Design review of a minibinder against a MoaD/ThiS family protein

The target is a MoaD/ThiS family protein from the Terrabacteria group: MPHVHVKLFGLFRLDTGLRELEAQAQRVRDLYPVLLQKARDNDPATNITRADIEGCVVLVNGRKATKATKLAEGDAVYLMSPVCGG

The starting binder is: NEAKKRVRRVIKKWRKRYRAIKRAAKEMDGETKEALEDLLRAMELSRRRFIRAVKEAEEEELLRLASRQLQVIRDFAIFLEILKKRYKKEISQ

This is the structural model for those sequences.
Amino acid sequence: MPHVHVKLFGLFRLDTGLRELEAQAQRVRDLYPVLLQKARDNDPATNITRADIEGCVVLVNGRKATKATKLAEGDAVYLMSPVCGG
Amino acid sequence: NEAKKRVRRVIKKWRKRYRAIKRAAKEMDGETKEALEDLLRAMELSRRRFIRAVKEAEEEELLRLASRQLQVIRDFAIFLEILKKRYKKEISQ
Repeated sequence: MPHVHVKLFGLFRLDTGLRELEAQAQRVRDLYPVLLQKARDNDPATNITRADIEGCVVLVNGRKATKATKLAEGDAVYLMSPVCGG
Repeated sequence: NEAKKRVRRVIKKWRKRYRAIKRAAKEMDGETKEALEDLLRAMELSRRRFIRAVKEAEEEELLRLASRQLQVIRDFAIFLEILKKRYKKEISQ
């Protein structure tokens, strides 16, 4: 299971309270349940949804990526979630 | 009304950032252009959701919503700079 470095922007950053985290994931979308849980743990009032996560802009090692992109050991994953929740 | 002034200021900052990203997308190509176009769509969704939240919120929530949205706008600016830096490296190969 690849270890990756994740940098968070937008809603993920605000609702998780995290600028970055270390995670293990085979594909970008494997990060989403982890981020949802961290946001809910940090801010019980968060209204972040799975749809909000799936609309995020993803870069892997500075290149355009998608939720299906395979990850490798040491990858840098940038996630920009655009939605401002209440 | 101070809260409404803050909301209008956020919309003005959104427009400025959106135009900068749109200009970058016109000047670039390939995967970078595609990522910038994704970012523009994300900004449009962000604006729509912000406006809806403002319309539905009680007045005491407006300053919080404006502050949060301003941070999101700043993050869009950071993403633009990341993409511009990567693009400049690619064309200077």

All structures and changes in binding described here are computed predictions, unconfirmed by measurement.

The first variant puts asparagine in place of the binder's Glu31, glutamine in place of Arg86 and aspartate in place of Glu90. Glu31 forms a salt bridge with target Arg63, Arg86 rests on target Gly62, and Glu90 has no lasting contact. The predicted interface is better than that of the starting binder. Asn31 lies against target Arg63 and Lys64 and hydrogen bonds to the latter's backbone, Gln86 stays on Gly62, and Asp90 takes over the salt bridge. Adding a hydrogen bond while keeping a charge pair may explain the gain. This variant becomes the parent sequence, on which further mutations are made until a variant improves on it.

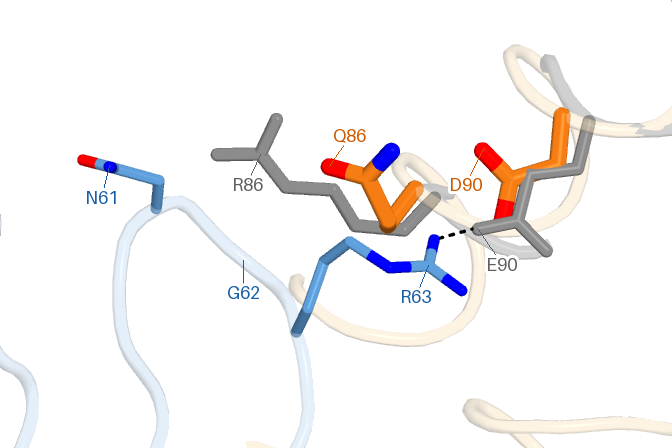
Glutamine in place of Arg86 and aspartate in place of Glu90, with old side chains gray, new ones orange, and target Asn61, Gly62 and Arg63 blue. In every panel, a dashed line is a polar contact in that particular model; a bond that most other predictions lack is treated as absent in the text.

Next come leucine in place of Glu34, tyrosine in place of Asp38, glutamine in place of Arg64 and valine in place of Phe79. Both acids touch target Lys64, Asp38 through a salt bridge, binder Arg64 grazes target Gly86, and Phe79 covers target Phe9, Val57, Leu59, Tyr78 and Met80. Predicted binding is far weaker than for the parent sequence. Tyr38 gains a hydrogen bond to the backbone of target Val58, but Val79 reaches only Phe9. The lost salt bridge and uncovered hydrophobic patch are plausible costs.

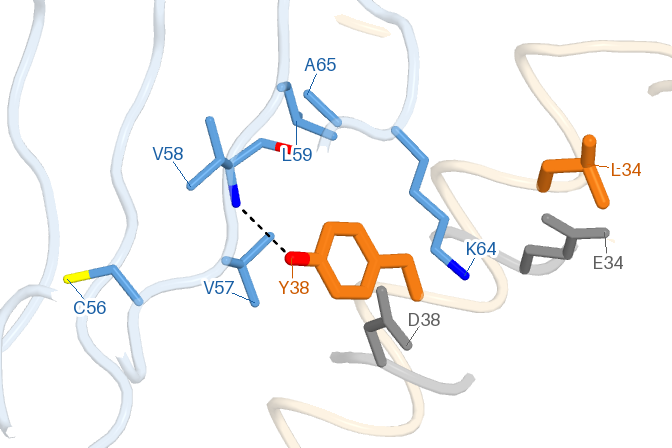
Tyrosine in place of Asp38 and leucine in place of Glu34, near target Val57, Val58 and Lys64.

Aspartate in place of Asn31 is paired with phenylalanine in place of Ile78. Asn31 holds the backbone of target Lys64, and Ile78 touches target Phe9. Predicted affinity decreases. Phe78 adds contact with target Tyr78, but Asp31 only brushes Lys64, so the missing hydrogen bond may outweigh the extra packing.

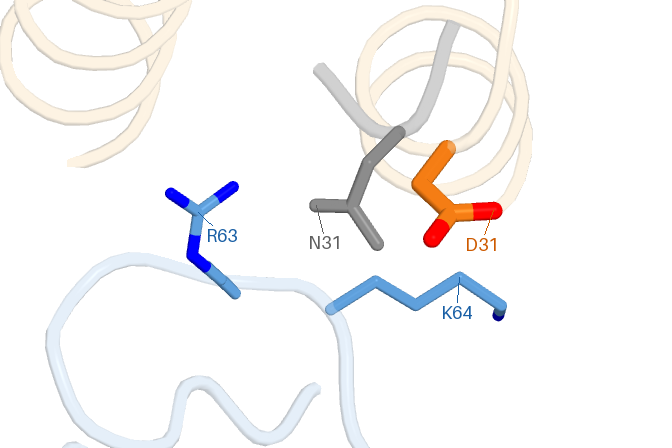
Aspartate in place of Asn31, beside target Arg63 and Lys64.

Another variant has leucine in place of Asn31, valine in place of Ala42 and tyrosine in place of Phe79. The original residues meet target Arg63 and Lys64, Pro82, and the hydrophobic patch, respectively. These mutations are predicted to hinder binding greatly. Leu31 loses the hydrogen bond, Val42 adds target Val57, and Tyr79 keeps the patch while bonding to the backbone of target Val57 and Tyr78. The contacts do not readily explain so large a loss.

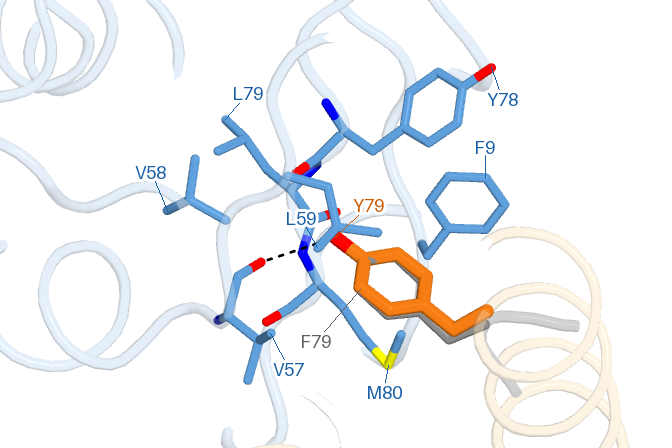
Tyrosine in place of Phe79, among target Phe9, Val57, Leu59, Tyr78 and Met80.

Glutamate goes in place of both Arg68 and Asp75, with proline in place of Asp90. These residues form salt bridges with target Asp15, Arg13 and Arg63, respectively. The modelled interface is far worse than that of the parent sequence. Glu75 still pairs with Arg13, but the other two bridges disappear. An acid near target Asp15 and a proline in a helix probably add to the cost.

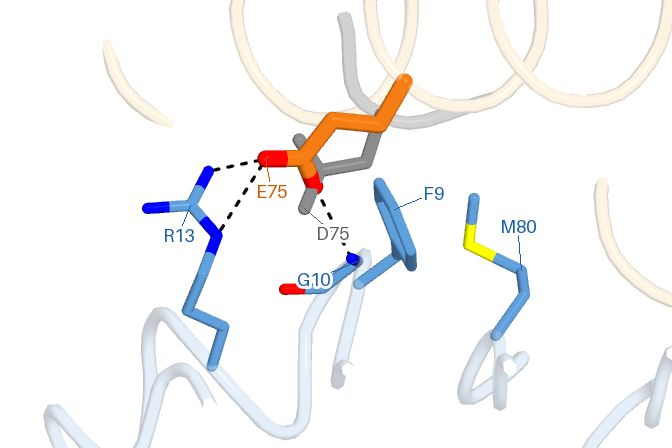
Glutamate in place of Asp75, near target Phe9, Gly10, Arg13 and Met80.

The next mutations are aspartate in place of Glu34, arginine in place of Leu39, serine in place of Ala42 and threonine in place of Ile82. Glu34 touches target Lys64, Leu39 grazes target Val57 and Met80, Ala42 meets target Pro82, and Ile82 lies on target Phe9 and Tyr78. Binding is expected to be far weaker. No reliable bound structure emerges, so it is only an inference that polar groups suit these three nonpolar sites poorly.

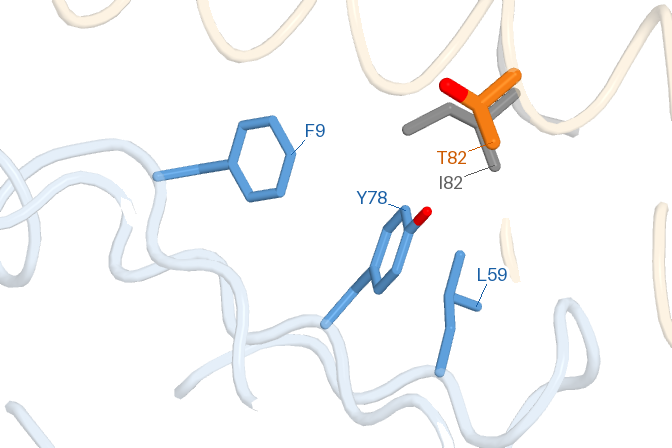
Threonine in place of Ile82, overlaid on the parent sequence's pose near target Phe9, Leu59 and Tyr78.

Lysine in place of Asn31 comes with glutamate in place of Arg49, glycine in place of Phe79 and proline in place of Asp90. Asn31 and Asp90 engage target Arg63, Arg49 touches target Val83, and Phe79 fills the hydrophobic patch. Computed affinity falls sharply. Lys31 and Pro90 give up Arg63, Glu49 keeps Val83, and Gly79 scarcely reaches the target. Emptying the patch probably hurts, and both glycine and proline can destabilize a helix.

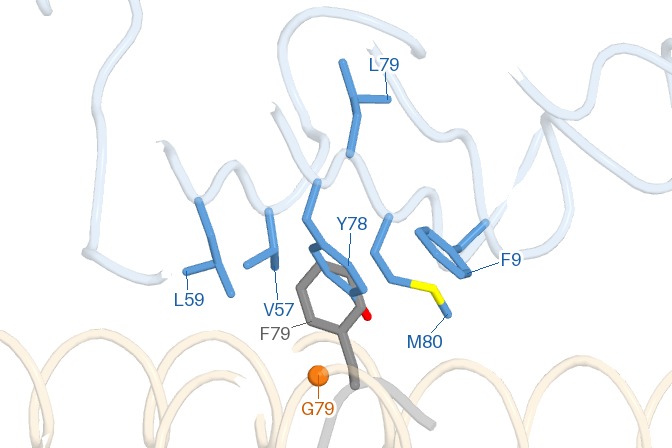
Glycine in place of Phe79, facing target Phe9, Val57, Leu59, Tyr78 and Met80.

A further variant puts glutamate in place of Asn31, valine in place of Ala42, tyrosine in place of Arg68 and tryptophan in place of Asp75. Their target partners include Lys64, Pro82, Asp15 and Arg13, in that order, and Asp75 also hydrogen bonds to the backbone of target Gly10. The combination strongly hinders predicted binding. Trp75 spreads over target Phe9, Gly10, Arg13 and Leu14, but the polar bonds at binder positions 31, 68 and 75 vanish. Added bulk seems a poor substitute for them.

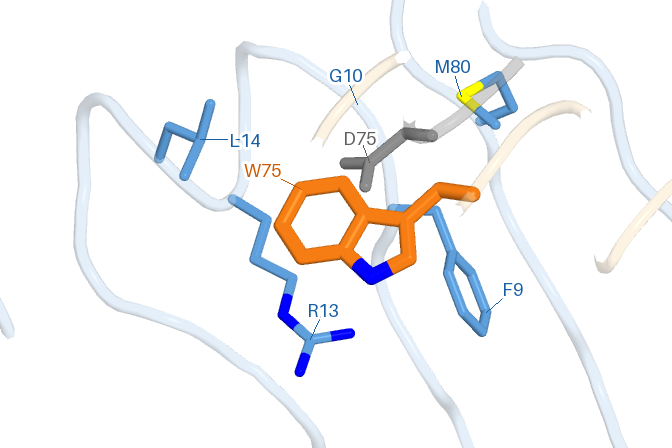
Tryptophan in place of Asp75, beside target Phe9, Gly10, Arg13 and Leu14.

Proline in place of Leu45 joins aspartate in place of Ser46 and glutamate in place of Ile82. Leu45 touches target Val83, Ser46 bonds to the backbone of target Pro82, and Ile82 meets target Phe9 and Tyr78. The predicted interface is worse than that of the parent sequence. Pro45 hardly reaches Val83, Asp46 loses the hydrogen bond, and Glu82 retains only Tyr78. Helix strain and a charge beside aromatic rings may both contribute.

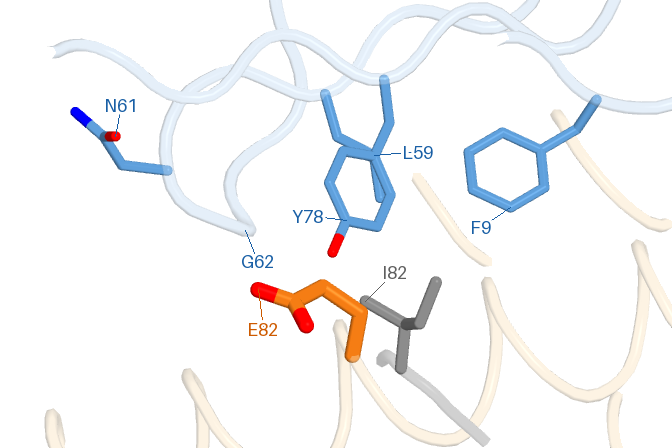
Glutamate in place of Ile82, near target Phe9, Leu59 and Tyr78.

Next are asparagine in place of Asp38, glycine in place of Ala42, serine in place of Leu45 and tyrosine in place of Phe79. On the target, the originals contact Val57 and Lys64, Pro82, Val83 and the hydrophobic patch, respectively. Modelled binding is far weaker, and the binder cannot be placed with confidence. Stripping charge and nonpolar surface from its second helix could be responsible, though Tyr79 may share the blame.

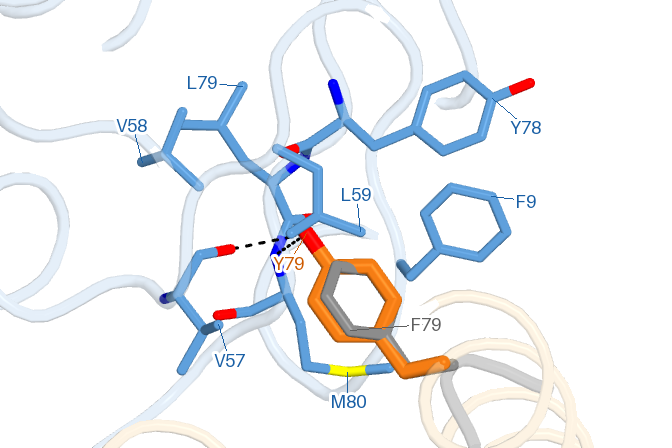
Tyrosine in place of Phe79, with target Phe9, Val57, Leu59, Tyr78 and Met80.

Arginine in place of Glu44 accompanies leucine in place of Phe79. Glu44 has no stable target contact, while Phe79 spans the hydrophobic patch. Predicted affinity increases. Arg44 also makes no steady contact, Leu79 sits on target Phe9, Tyr78 and Met80, and binder Leu39 and Val72 settle onto target Val57 and Leu11, although Ser46 loses its hydrogen bond. Leucine may let the helices seat better, but neither mutation is tested alone. Both are carried forward in the new parent sequence.

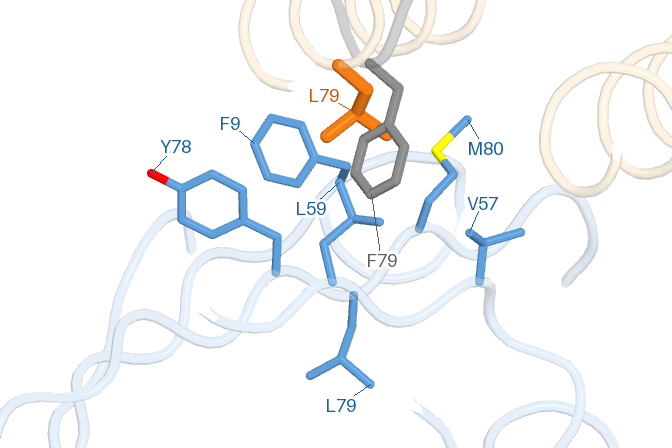
Leucine in place of Phe79, among target Phe9, Val57, Leu59, Tyr78 and Met80.

Lysine in place of Ala42 is tried with asparagine in place of Gln86. Ala42 rests on target Pro82, and Gln86 on target Gly62 and Arg63. The pair is predicted to hinder binding. Lys42 and Asn86 hydrogen bond to the target backbone at Gly55 and Gly62, but binder Asp38, Ser46 and Leu79 each lose packing. A long side chain at position 42 may push its neighbours away from the target.

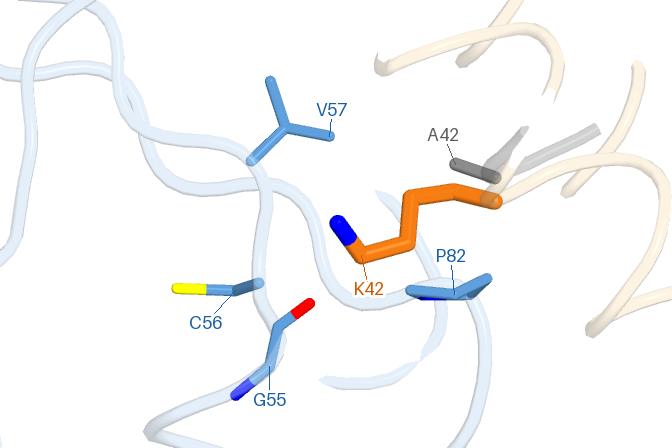
Lysine in place of Ala42, near target Gly55, Cys56, Val57 and Pro82.

Phenylalanine goes in place of Asp75 and glutamate in place of Leu83. Asp75 bonds to target Gly10 and Arg13, and Leu83 leans on target Leu59. The computed interface is far worse than that of the parent sequence. There is no trustworthy pose to inspect, but phenylalanine cannot make aspartate's polar bonds, and glutamate is probably a poor partner for Leu59.

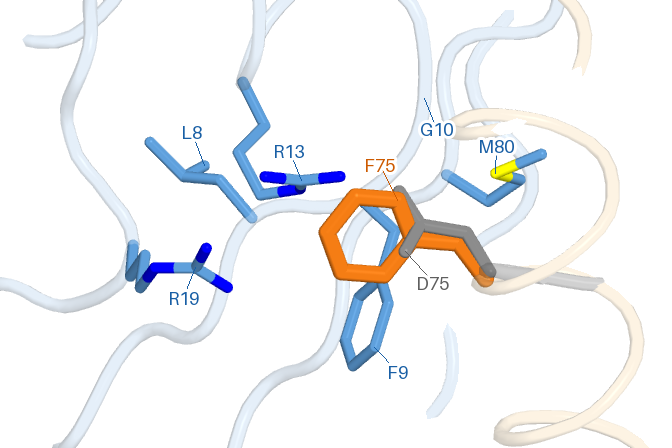
Phenylalanine in place of Asp75, overlaid on the parent sequence's pose near target Phe9, Gly10 and Arg13.

Another variant carries aspartate in place of Asn31, phenylalanine in place of Asp38, isoleucine in place of Leu39 and asparagine in place of Asp75. Asn31 and Asp38 hold target Lys64, Leu39 touches target Val57, and Asp75 pairs with target Arg13. Predicted binding is far weaker. The bound arrangement is uncertain, though removing the acids that pair with Lys64 and Arg13 is a plausible cause.

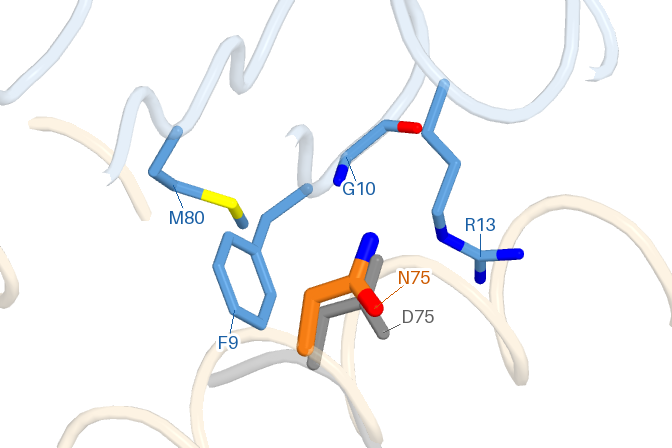
Asparagine in place of Asp75, superimposed on the parent sequence's pose beside target Phe9, Gly10 and Arg13.

Isoleucine in place of Leu39 comes with glutamine in place of Arg68 and glutamate in place of the binder's Leu79. Leu39 meets target Val57, Arg68 engages target Leu14 and Asp15, and Leu79 occupies the hydrophobic patch. Expected affinity drops steeply. The binder shifts, with Ile39 leaving Val57, Gln68 keeping only Leu14, and Glu79 hydrogen bonding to target Ser81. That bond probably cannot repay the cost of placing a charge against target Phe9 and Met80.

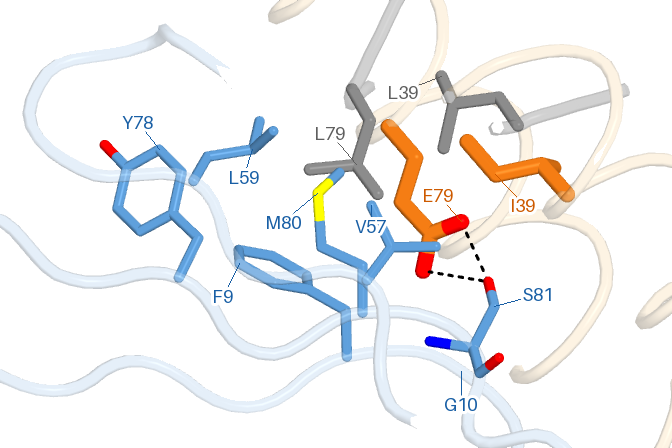
Glutamate in place of Leu79 and isoleucine in place of Leu39, near target Phe9, Val57, Met80 and Ser81.

Phenylalanine in place of Asp38 is combined with arginine in place of Leu45 and valine in place of Phe76. Asp38 pairs with target Lys64, Leu45 touches target Val83, and Phe76 touches target Met80. These mutations greatly hinder modelled binding. Phe38 lies along target Gly55 to Val57 and Lys64, Arg45 bonds to the Gly55 backbone, and Val76 keeps Met80. Despite new polar contacts elsewhere, losing the Lys64 salt bridge and some packing by binder Leu39, Val72 and Leu79 may dominate.

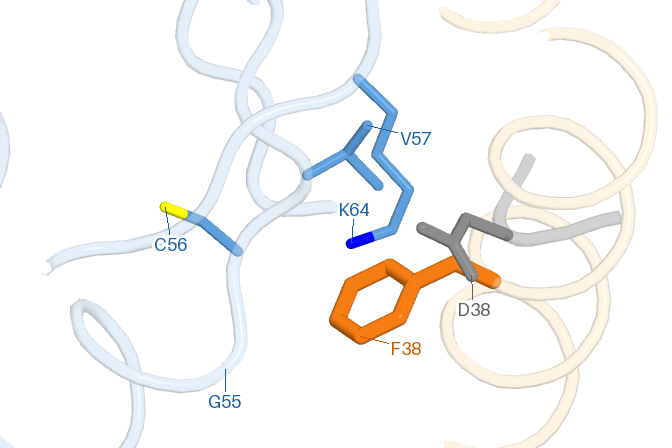
Phenylalanine in place of Asp38, beside target Gly55, Cys56, Val57 and Lys64.

The next variant has asparagine in place of Ser46, tyrosine in place of Arg49, glutamine in place of Arg68 and glutamate in place of Gln71. Ser46 touches target Pro82, Arg49 touches target Val83, and the other two meet target Leu14, with Arg68 also bridging to target Asp15. The predicted interface is better than that of the parent sequence. Asn46 hydrogen bonds to the Pro82 backbone, Tyr49 covers target Leu11, Val83 and Cys84, Gln68 lies on Leu11 and Leu14, and Glu71 pairs with target Arg13. Together these appear to outweigh the lost Asp15 bridge, and this variant becomes the parent sequence.

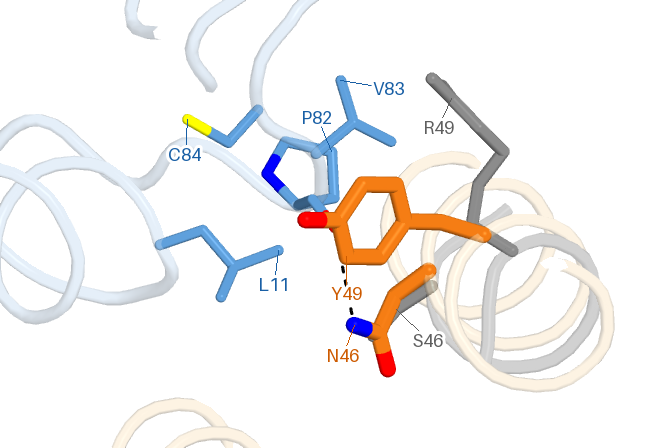
Tyrosine in place of Arg49 and asparagine in place of Ser46, near target Leu11, Pro82, Val83 and Cys84.

Methionine goes in place of the binder's Leu79 and valine in place of Gln86. Leu79 contacts target Phe9, Tyr78 and Met80, and Gln86 contacts target Gly62 and Arg63. Predicted binding is about the same, so the parent sequence stays. Met79 trades target Met80 for Leu59, and Val86 keeps both partners. The patch seems to accept either flexible nonpolar side chain.

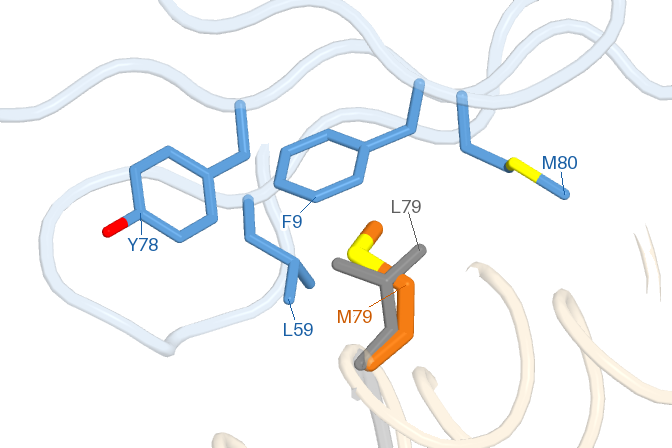
Methionine in place of Leu79, among target Phe9, Leu59, Tyr78 and Met80.

Tyrosine in place of Asn31 joins methionine in place of Leu39, valine in place of Glu71 and glutamate in place of Asp90. Asn31 bonds to the backbone of target Lys64, Leu39 touches target Val57, and the acids pair with target Arg13 and Arg63. Computed affinity decreases. Met39 and Glu90 preserve their contacts, but Tyr31 loses the hydrogen bond and Val71 the salt bridge, while binder Arg74 sits close to the similarly charged Arg13. Any of these three changes could contribute.

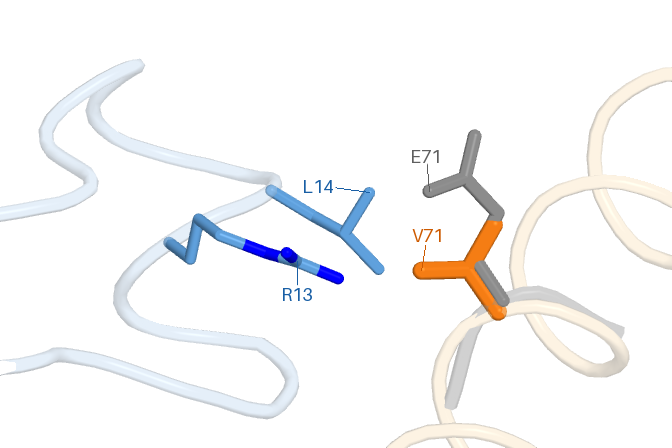
Valine in place of Glu71, beside target Arg13 and Leu14.

The best design overall carries Asn31, Arg44, Asn46, Tyr49, Gln68, Glu71, Leu79, Gln86 and Asp90. Its interface is modelled with confidence, and it is predicted to bind far better than the starting binder: NEAKKRVRRVIKKWRKRYRAIKRAAKEMDGNTKEALEDLLRAMRLNRRYFIRAVKEAEEEELLRLASQQLEVIRDFAILLEILKKQYKKDISQ

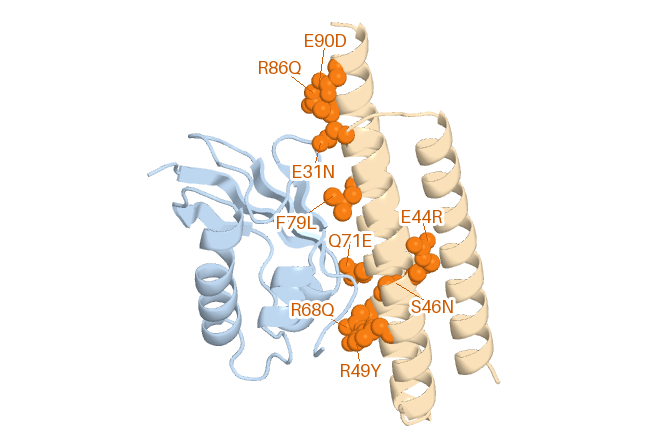
The final complex, with the target pale blue, the binder pale orange and side chains that differ from the start as orange spheres.

The predictions favor a nonpolar centre bordered by acids and backbone hydrogen bonds, although mutations always come in groups here, so individual roles are inferred. At binder position 79, they favor leucine or methionine against the target patch around Phe9 and Tyr78, with phenylalanine also workable. Binder Leu39, Phe76, Ile78, Ile82 and Leu83 surround that centre. Along target Pro82 to Cys84, they favor a small Ala42, a nonpolar Leu45, a hydrogen-bonding Asn46 and an aromatic Tyr49. At the edges, they favor Asp75 and Glu71 facing target Arg13, Asp38 and Asn31 holding target Lys64, and an acid at position 90 for target Arg63. The salt bridge to target Asp15 appears dispensable.

The predictions disfavor every tested variant that replaces binder Asp75, Asp38, Asn31 or Ala42, as well as those with glycine, valine, tyrosine or glutamate at position 79. They also argue against proline in the helices, charges on the nonpolar centre, and bulky side chains that gain contact at the expense of the salt bridges to target Arg13 and Lys64.